Side-chain substitutions in a nanobody against a Kaistia sulfurtransferase

The target was the rhodanese-related sulfurtransferase from Kaistia: MTRSLKSLDAQAVARLQKEGALLVDVREPGEYAQAHIPGSQNIALSRLDVSELPLAPEQRVVFFCAGGTRTSNNASRLVAKAGRAEAYVMQGGISAWRSAGLPVESVQRDPAKDAQPGQSFFSRLLGR

The starting binder was this nanobody, numbered sequentially along its chain: EVQLVESGGGLVQAGGSLRLSCVASGIISEINPMAWYRQPPGNERDWVATIPFKKTFYADSVKGRFTVSRDNAKNTLYLQMNSLEPEDTATYYCWDQVRQIWGQGTLVTVSS

Structure prediction before any mutation:
Amino acid sequence: MTRSLKSLDAQAVARLQKEGALLVDVREPGEYAQAHIPGSQNIALSRLDVSELPLAPEQRVVFFCAGGTRTSNNASRLVAKAGRAEAYVMQGGISAWRSAGLPVESVQRDPAKDAQPGQSFFSRLLGR
Amino acid sequence: EVQLVESGGGLVQAGGSLRLSCVASGIISEINPMAWYRQPPGNERDWVATIPFKKTFYADSVKGRFTVSRDNAKNTLYLQMNSLEPEDTATYYCWDQVRQIWGQGTLVTVSS
Repeated sequence: MTRSLKSLDAQAVARLQKEGALLVDVREPGEYAQAHIPGSQNIALSRLDVSELPLAPEQRVVFFCAGGTRTSNNASRLVAKAGRAEAYVMQGGISAWRSAGLPVESVQRDPAKDAQPGQSFFSRLLGR
Repeated sequence: EVQLVESGGGLVQAGGSLRLSCVASGIISEINPMAWYRQPPGNERDWVATIPFKKTFYADSVKGRFTVSRDNAKNTLYLQMNSLEPEDTATYYCWDQVRQIWGQGTLVTVSS
């Protein structure tokens, strides 16, 4: 039977995450790197068909994008990727998450910077 | 690059206990789901437990005997295994679900 993805608001998604749901950011890696939900996994829609989504048994999954349009337009692909897992979308995407005052982080600190001892230590200290 | 290193495996008699550790080489967010899996000899890797934030999930075969916990200040995940049975013999792996990286594993052998 065809399943649809139920929508959840950002606060409900935050509660599900603390109950063990995996949050999956379907935006492109550059978007994820600049700002993402802590603990979320990035599986871009452009790579969805070739990406693994390993979930523990009974682990729920919540998909989201920037504002909800990409997840809405791709719902059937996301249902298929989730398999038998209970799956949701976050209404309003990461924009709604931010508007609700929930935390975001970025992928910082290129590891290549630690290849420069001495100056790199001083530089790292100043950048903090 | 975050790397995961498991330790604490070994030979133990049935009914005994072991505590496994998984040390991450970098900072892992406390909301980041982490898990333990195990691979019995000649079998597929089986899920053991998942610890997102504070909620834990356990496979039925280990519920009540195993406890997962984490020490976020040390970037370390623990698996306390009590009342061990020969069927628990396996290589135990820790897994970072967000980064999808595995440790190299630590062997637990439970003798009858």

All structures and effects on binding described here were computed, not measured.

Round 1. Trp95Met, in the binder's CDR3, left predicted binding about the same. The tryptophan had rested against target Pro54, whereas methionine found no steady partner and the binder shifted. The ring contact thus appeared dispensable, but the starting design remained the baseline.

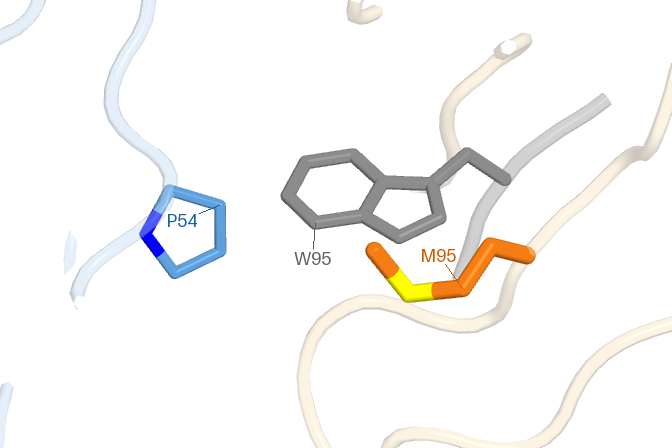
Trp95Met beside target Pro54, with the old side chain gray, the new one orange and the target blue. These views use one predicted model apiece and draw its polar contacts as dashes; the discussion ignores those that don't recur across predictions.

Round 2. Ser29Tyr + Pro33Gln + Pro52Ile ranked far lower and was dropped. In CDR1, Ser29 had made no steady contact and Pro33 had grazed target Leu22 and Gly39, while Pro52 of CDR2 had lain against target Gly20. The variant could not be placed reliably. Larger side chains may have crowded the interface, though none could be blamed individually.

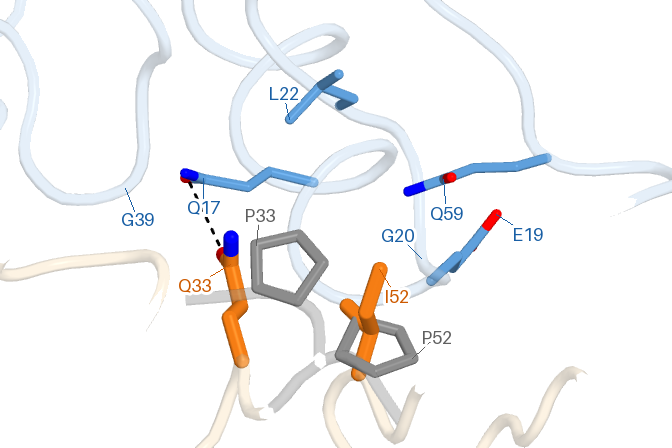
Pro52Ile and Pro33Gln, with target residues including Gly20, Leu22 and Gly39.

Round 3. With Ser29Trp + Ile31Arg + Val98Asp, predicted affinity fell sharply, and the baseline stood. Binder Ile31 had leaned on target Gln17 and Pro38, and binder Val98 on target Gly39. No dependable binding geometry emerged, perhaps because charged groups, which are costly to strip of water, had replaced nonpolar ones, or because the tryptophan was too bulky.

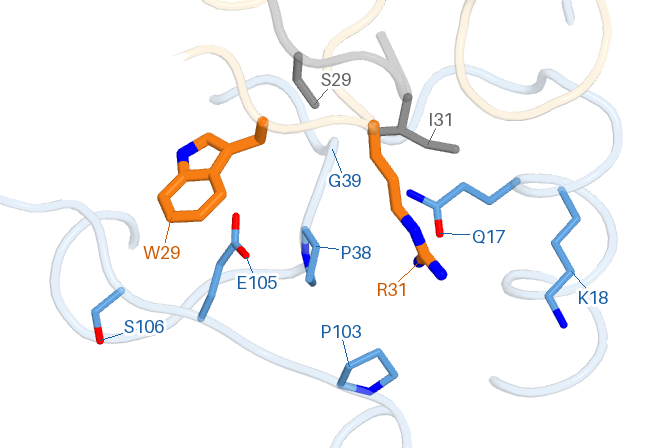
Ile31Arg and Ser29Trp, with target residues including Gln17, Lys18, Pro38 and Gly39.

Round 4. Phe53Tyr + Phe57Trp + Gln100Arg greatly improved the modelled interface and became the baseline. In CDR2, Tyr53 kept the contact with target Lys18, while the larger ring of Trp57 covered target Ala56 and Gln59 as well as Gly20. In CDR3, Gln100 had only brushed target Gln41. The longer arginine, rich in hydrogen-bond donors, lay against target Gln41 and Ile43 and bonded to Gln41 and the backbone of target Glu52. The binder shifted, and its Gln97 gained a backbone hydrogen bond to target Gln41. Greater reach at positions 57 and 100 was a plausible cause, but no substitution was tested alone.

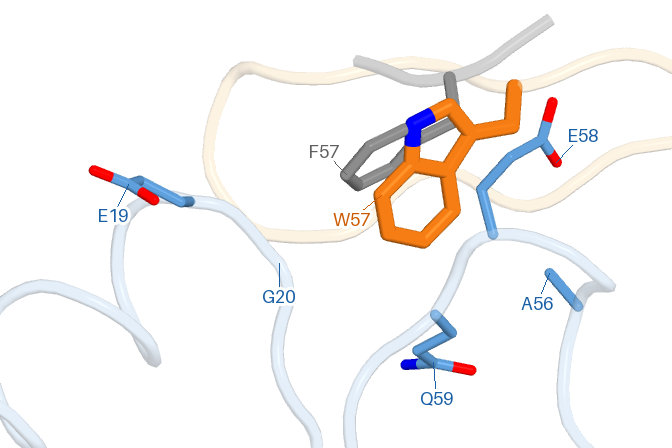
Phe57Trp, with target residues including Gly20, Ala56 and Gln59.

Round 5. Tyr53Asn + Lys55His + Gln97Pro made predicted binding much weaker and was discarded. Binder Tyr53 and Lys55 had contacted target Lys18 and Glu19, respectively. Binder Gln97 had touched target Leu22 and formed hydrogen bonds with Gln41, Gln59 and the Pro54 backbone. Proline has neither a backbone NH nor a side-chain amide, which may explain why no credible complex formed, although the other changes could have contributed.

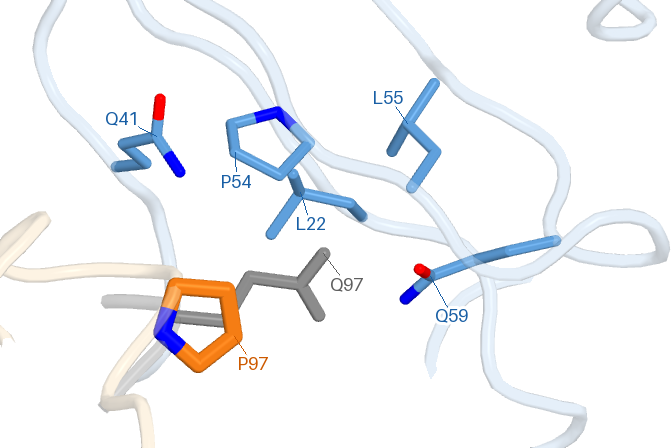
Gln97Pro laid onto the earlier design's pose, near target Leu22, Gln41, Pro54 and Gln59.

Round 6. Pro52Ala raised predicted affinity and was carried forward. Alanine sat against target Gly20 as proline had, while binder Arg100 moved its hydrogen bond from the backbone of target Glu52 to that of Asn42. A glycine allows close approach, and a small residue free of proline's ring may have let CDR2 settle more comfortably there.

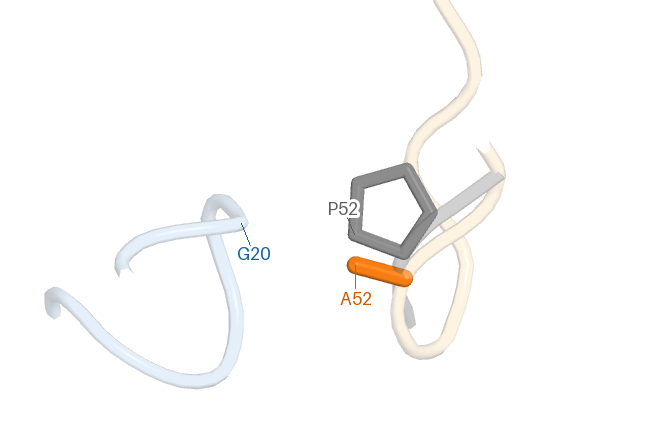
Pro52Ala beside target Gly20.

Round 7. After Pro33Trp + Trp57Leu + Gln97His, the modelled interface deteriorated severely, so the baseline was retained. The variant had no trustworthy placement. It gave up the Gln97 amide and the Trp57 indole, which by then also formed a hydrogen bond to the backbone of target Pro57, and put a large ring where Pro33 had only skimmed the target. Any of these could have been responsible.

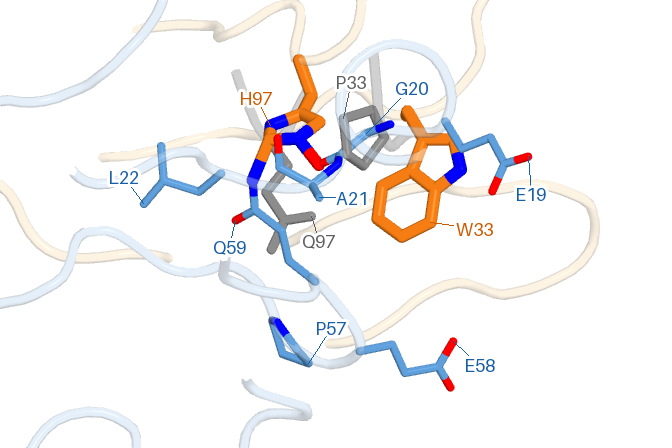
Gln97His and Pro33Trp, with target residues including Gly20, Leu22 and Gln59.

Round 8. Ile31Phe, in CDR1, ranked higher and entered the baseline. Isoleucine had contacted target Gln17 and Pro38, whereas phenylalanine lay on Gln17 and Lys18, whose methylene groups probably suited a flat ring. Binder Pro33 also closed onto target Leu22, and binder Lys55 onto target Gly20, suggesting a snugger fit across both loops.

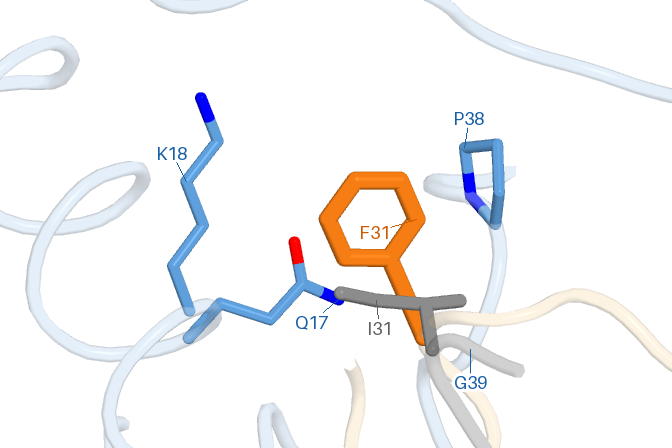
Ile31Phe with target Gln17, Lys18, Pro38 and Gly39.

Round 9. Tyr53Arg lowered predicted affinity steeply and was not kept. The tyrosine ring had rested on target Lys18, but with arginine the binder found no convincing position. Repulsion between positive charges was one possible reason, and loss of the aromatic surface another.

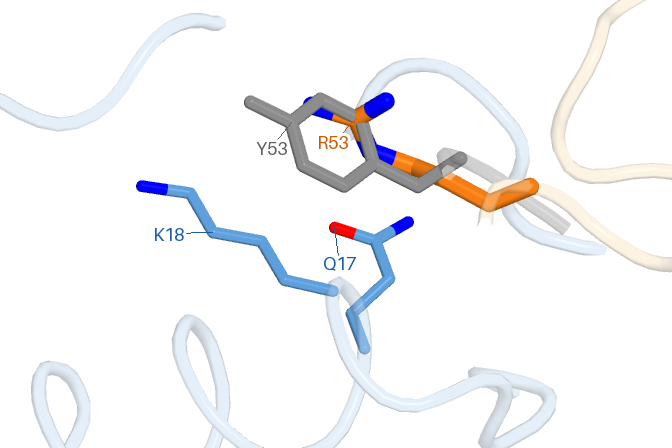
Tyr53Arg near target Gln17 and Lys18.

Round 10. Tyr53Asp also ranked far below the baseline and was set aside. Aspartate might in principle have paired with target Lys18, yet no reliable complex was predicted. Since both charges fared badly, the missing ring seemed a better explanation than repulsion alone.

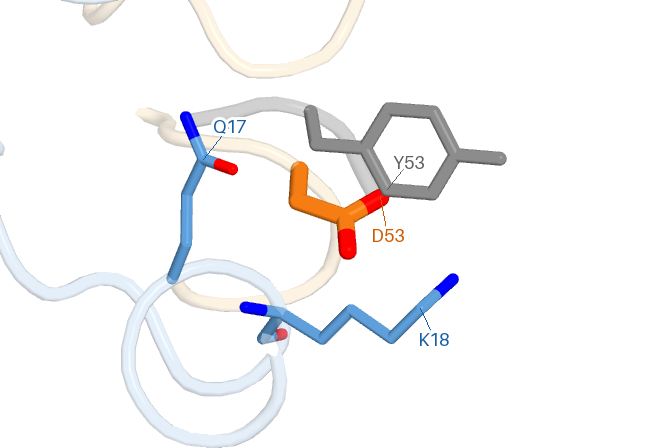
Tyr53Asp near target Gln17 and Lys18.

Round 11. With Ala52Asn, predicted binding was much weaker, and alanine stayed. Asparagine preserved the contact with target Gly20 and added hydrogen bonds to the Gly20 and Ala21 backbone. However, binder Lys55 left target Glu19, while binder Gln97 left target Leu22 and traded its backbone hydrogen bond to Gln41 for a different bond to that residue. Accommodating the larger side chain apparently cost more than the new bonds returned.

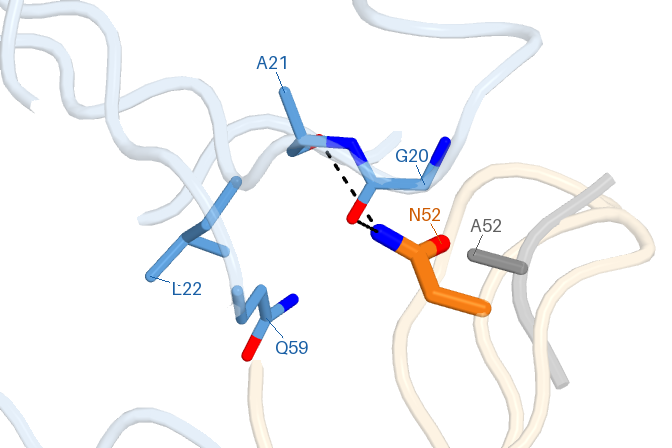
Ala52Asn with target Gly20, Ala21, Leu22 and Gln59.

Round 12. Phe31Tyr ranked about level with the baseline, which kept phenylalanine. The ring still met target Gln17 and Lys18 and now reached Pro38 too. The site seemed to have room for a hydroxyl without rewarding it.

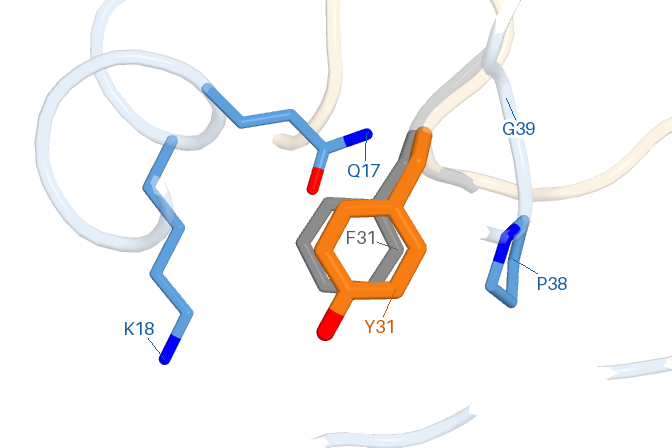
Phe31Tyr with target Gln17, Lys18, Pro38 and Gly39.

Round 13. Lys55Leu caused a large fall in predicted affinity and was rejected. Leucine touched target Glu19 and Gly20 just as lysine had, but binder Gln97 lost its contact with target Leu22 and its hydrogen bond to Gln59, and binder Arg100 no longer lay against target Gln41. Removing a positive charge beside the glutamate may have mattered, although no salt bridge had been identified.

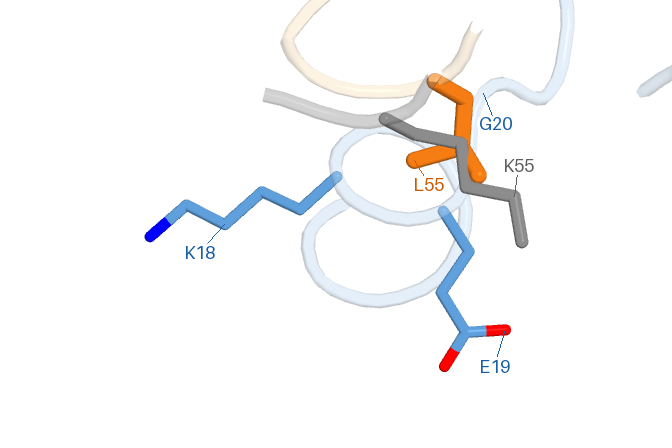
Lys55Leu beside target Lys18, Glu19 and Gly20.

Round 14. On making Pro33Asp, the modelled interface deteriorated badly, so proline was retained. It had nestled against target Leu22, and without it the binder could not be positioned with confidence. A carboxylate was probably a poor neighbour for leucine, and CDR1 may also have missed proline's rigidity.

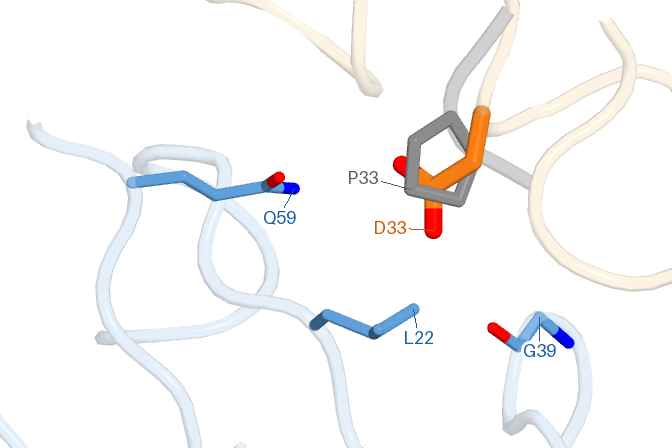
Pro33Asp laid onto the earlier design's pose, near target Leu22, Gly39 and Gln59.

Round 15. Ala52Asn + Tyr53Phe + Trp57Tyr ranked far lower and was not adopted. Asn52 again bonded to the backbone of target Gly20 and Ala21, and Phe53 stayed on target Lys18. Tyr57 still touched target Ala56 and Gln59 but bonded to the backbone of Gly20 instead of Pro57. The binder shifted, its Pro33 and Gln97 left target Leu22, and the Gln97 bond to target Gln41 rearranged as in round 11. Ala52Asn alone had been very damaging, so the ring changes could not be judged.

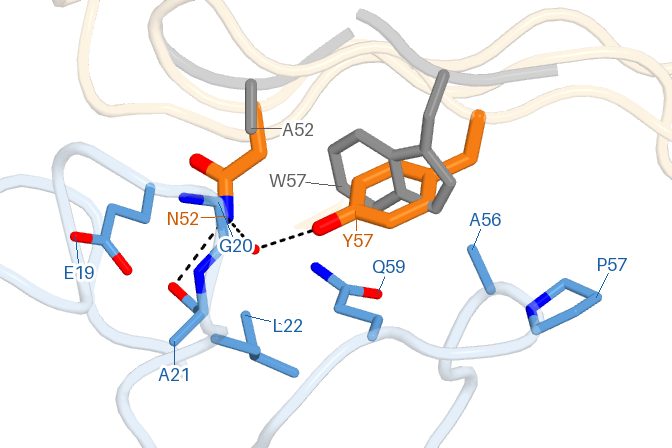
Trp57Tyr and Ala52Asn, with target residues including Gly20, Ala21, Ala56, Pro57 and Gln59.

Round 16. Arg100Trp made little difference to predicted affinity, and arginine remained. Tryptophan gave up target Gln41 and the hydrogen bond to the Asn42 backbone to lie on Pro54. As the binder moved, its Gln97 gained packing against target Pro54 and a hydrogen bond to Gln41 but lost Leu22 and the bond to Gln59, and its Val98 left target Ser40. Gains and losses appeared to cancel.

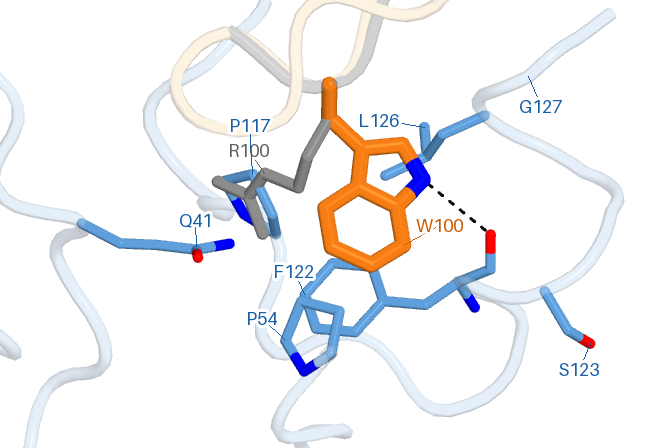
Arg100Trp, with the old binder laid onto the new pose and target residues including Gln41 and Pro54.

Round 17. Ser29Ala + Phe31Tyr + Ala52Pro gave much weaker predicted binding, leaving the baseline in place. Position 29 lost its faint touch on target Pro38 and Gly39, while positions 31 and 52 kept their partners. Elsewhere, binder Pro33 parted from target Leu22, and binder Lys55 from target Glu19 and Gly20. Rounds 6 and 12 made the returning proline the likeliest cause, though Ser29Ala was never tested alone.

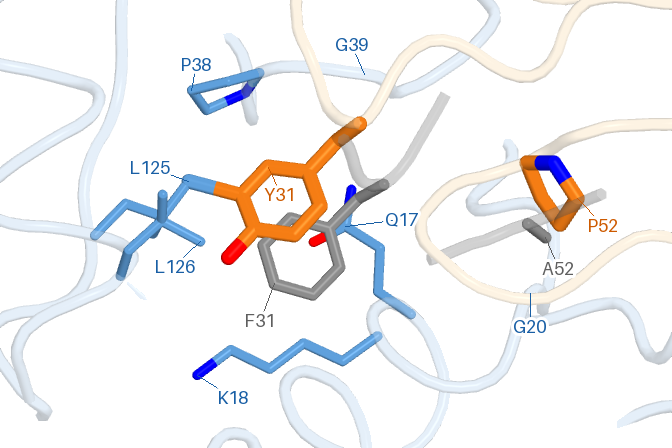
Phe31Tyr and Ala52Pro, with target residues including Gln17, Lys18 and Gly20.

Round 18. Lys54Glu, in CDR2, left the modelled interface essentially unchanged and was not carried forward. Neither side chain engaged the target steadily, which probably explained why a charge reversal was tolerated between the sensitive binder positions 53 and 55.

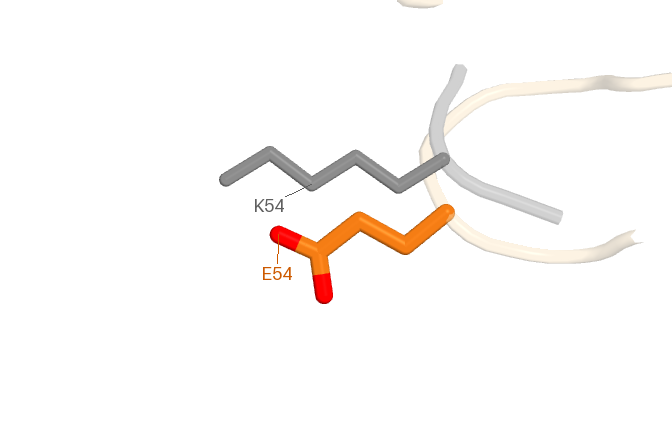
Lys54Glu, with no target residue near enough to be drawn.

Round 19. Asn32Val, in CDR1, ranked about the same, and the baseline kept asparagine. Both residues merely grazed target Gly39, presumably too lightly for polarity to matter.

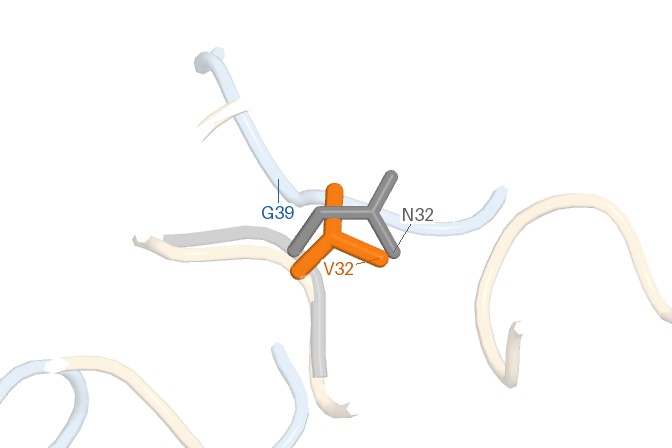
Asn32Val near target Gly39.

The best design carried Ile31Phe + Pro52Ala + Phe53Tyr + Phe57Trp + Gln100Arg. It ranked far higher than the start, and its interface was predicted with confidence. Its sequence was: EVQLVESGGGLVQAGGSLRLSCVASGIISEFNPMAWYRQPPGNERDWVATIAYKKTWYADSVKGRFTVSRDNAKNTLYLQMNSLEPEDTATYYCWDQVRRIWGQGTLVTVSS

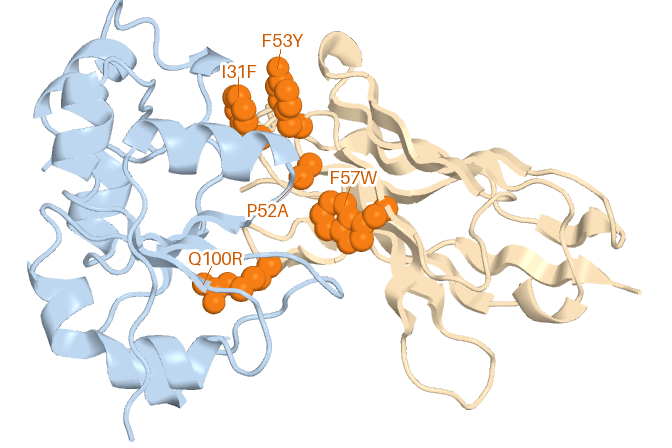
The whole final complex, with the target pale blue, the binder pale orange and the side chains that differ from the start as orange spheres.

Along the target's Gln17 to Leu22 stretch, the predictions favored aromatic rings at binder positions 31 and 53, a small alanine at 52, lysine at 55 and proline at 33. Further across the interface, they favored a design in which Trp57 spanned target Gly20, Ala56 and Gln59, and Gln97 formed hydrogen bonds with target Gln41, Pro54 and Gln59, although both positions were varied only in combination. Binder position 100 accepted either arginine facing target Gln41 and Asn42 or tryptophan facing target Pro54. The binder's Val98 on target Gly39 and Ser40, its replaceable Trp95 on target Pro54 and its untested framework Trp47 on target Ala56 and Pro57 completed the interface, while peripheral positions 32 and 54 tolerated the changes tried.

The predictions disfavored a charged residue in place of the ring at binder position 53, aspartate at 33, leucine at 55, and asparagine or proline at 52. Overall, they favored side chains that fitted locally while leaving the other loops seated, and added hydrogen bonds did not by themselves make up for a disturbed fit.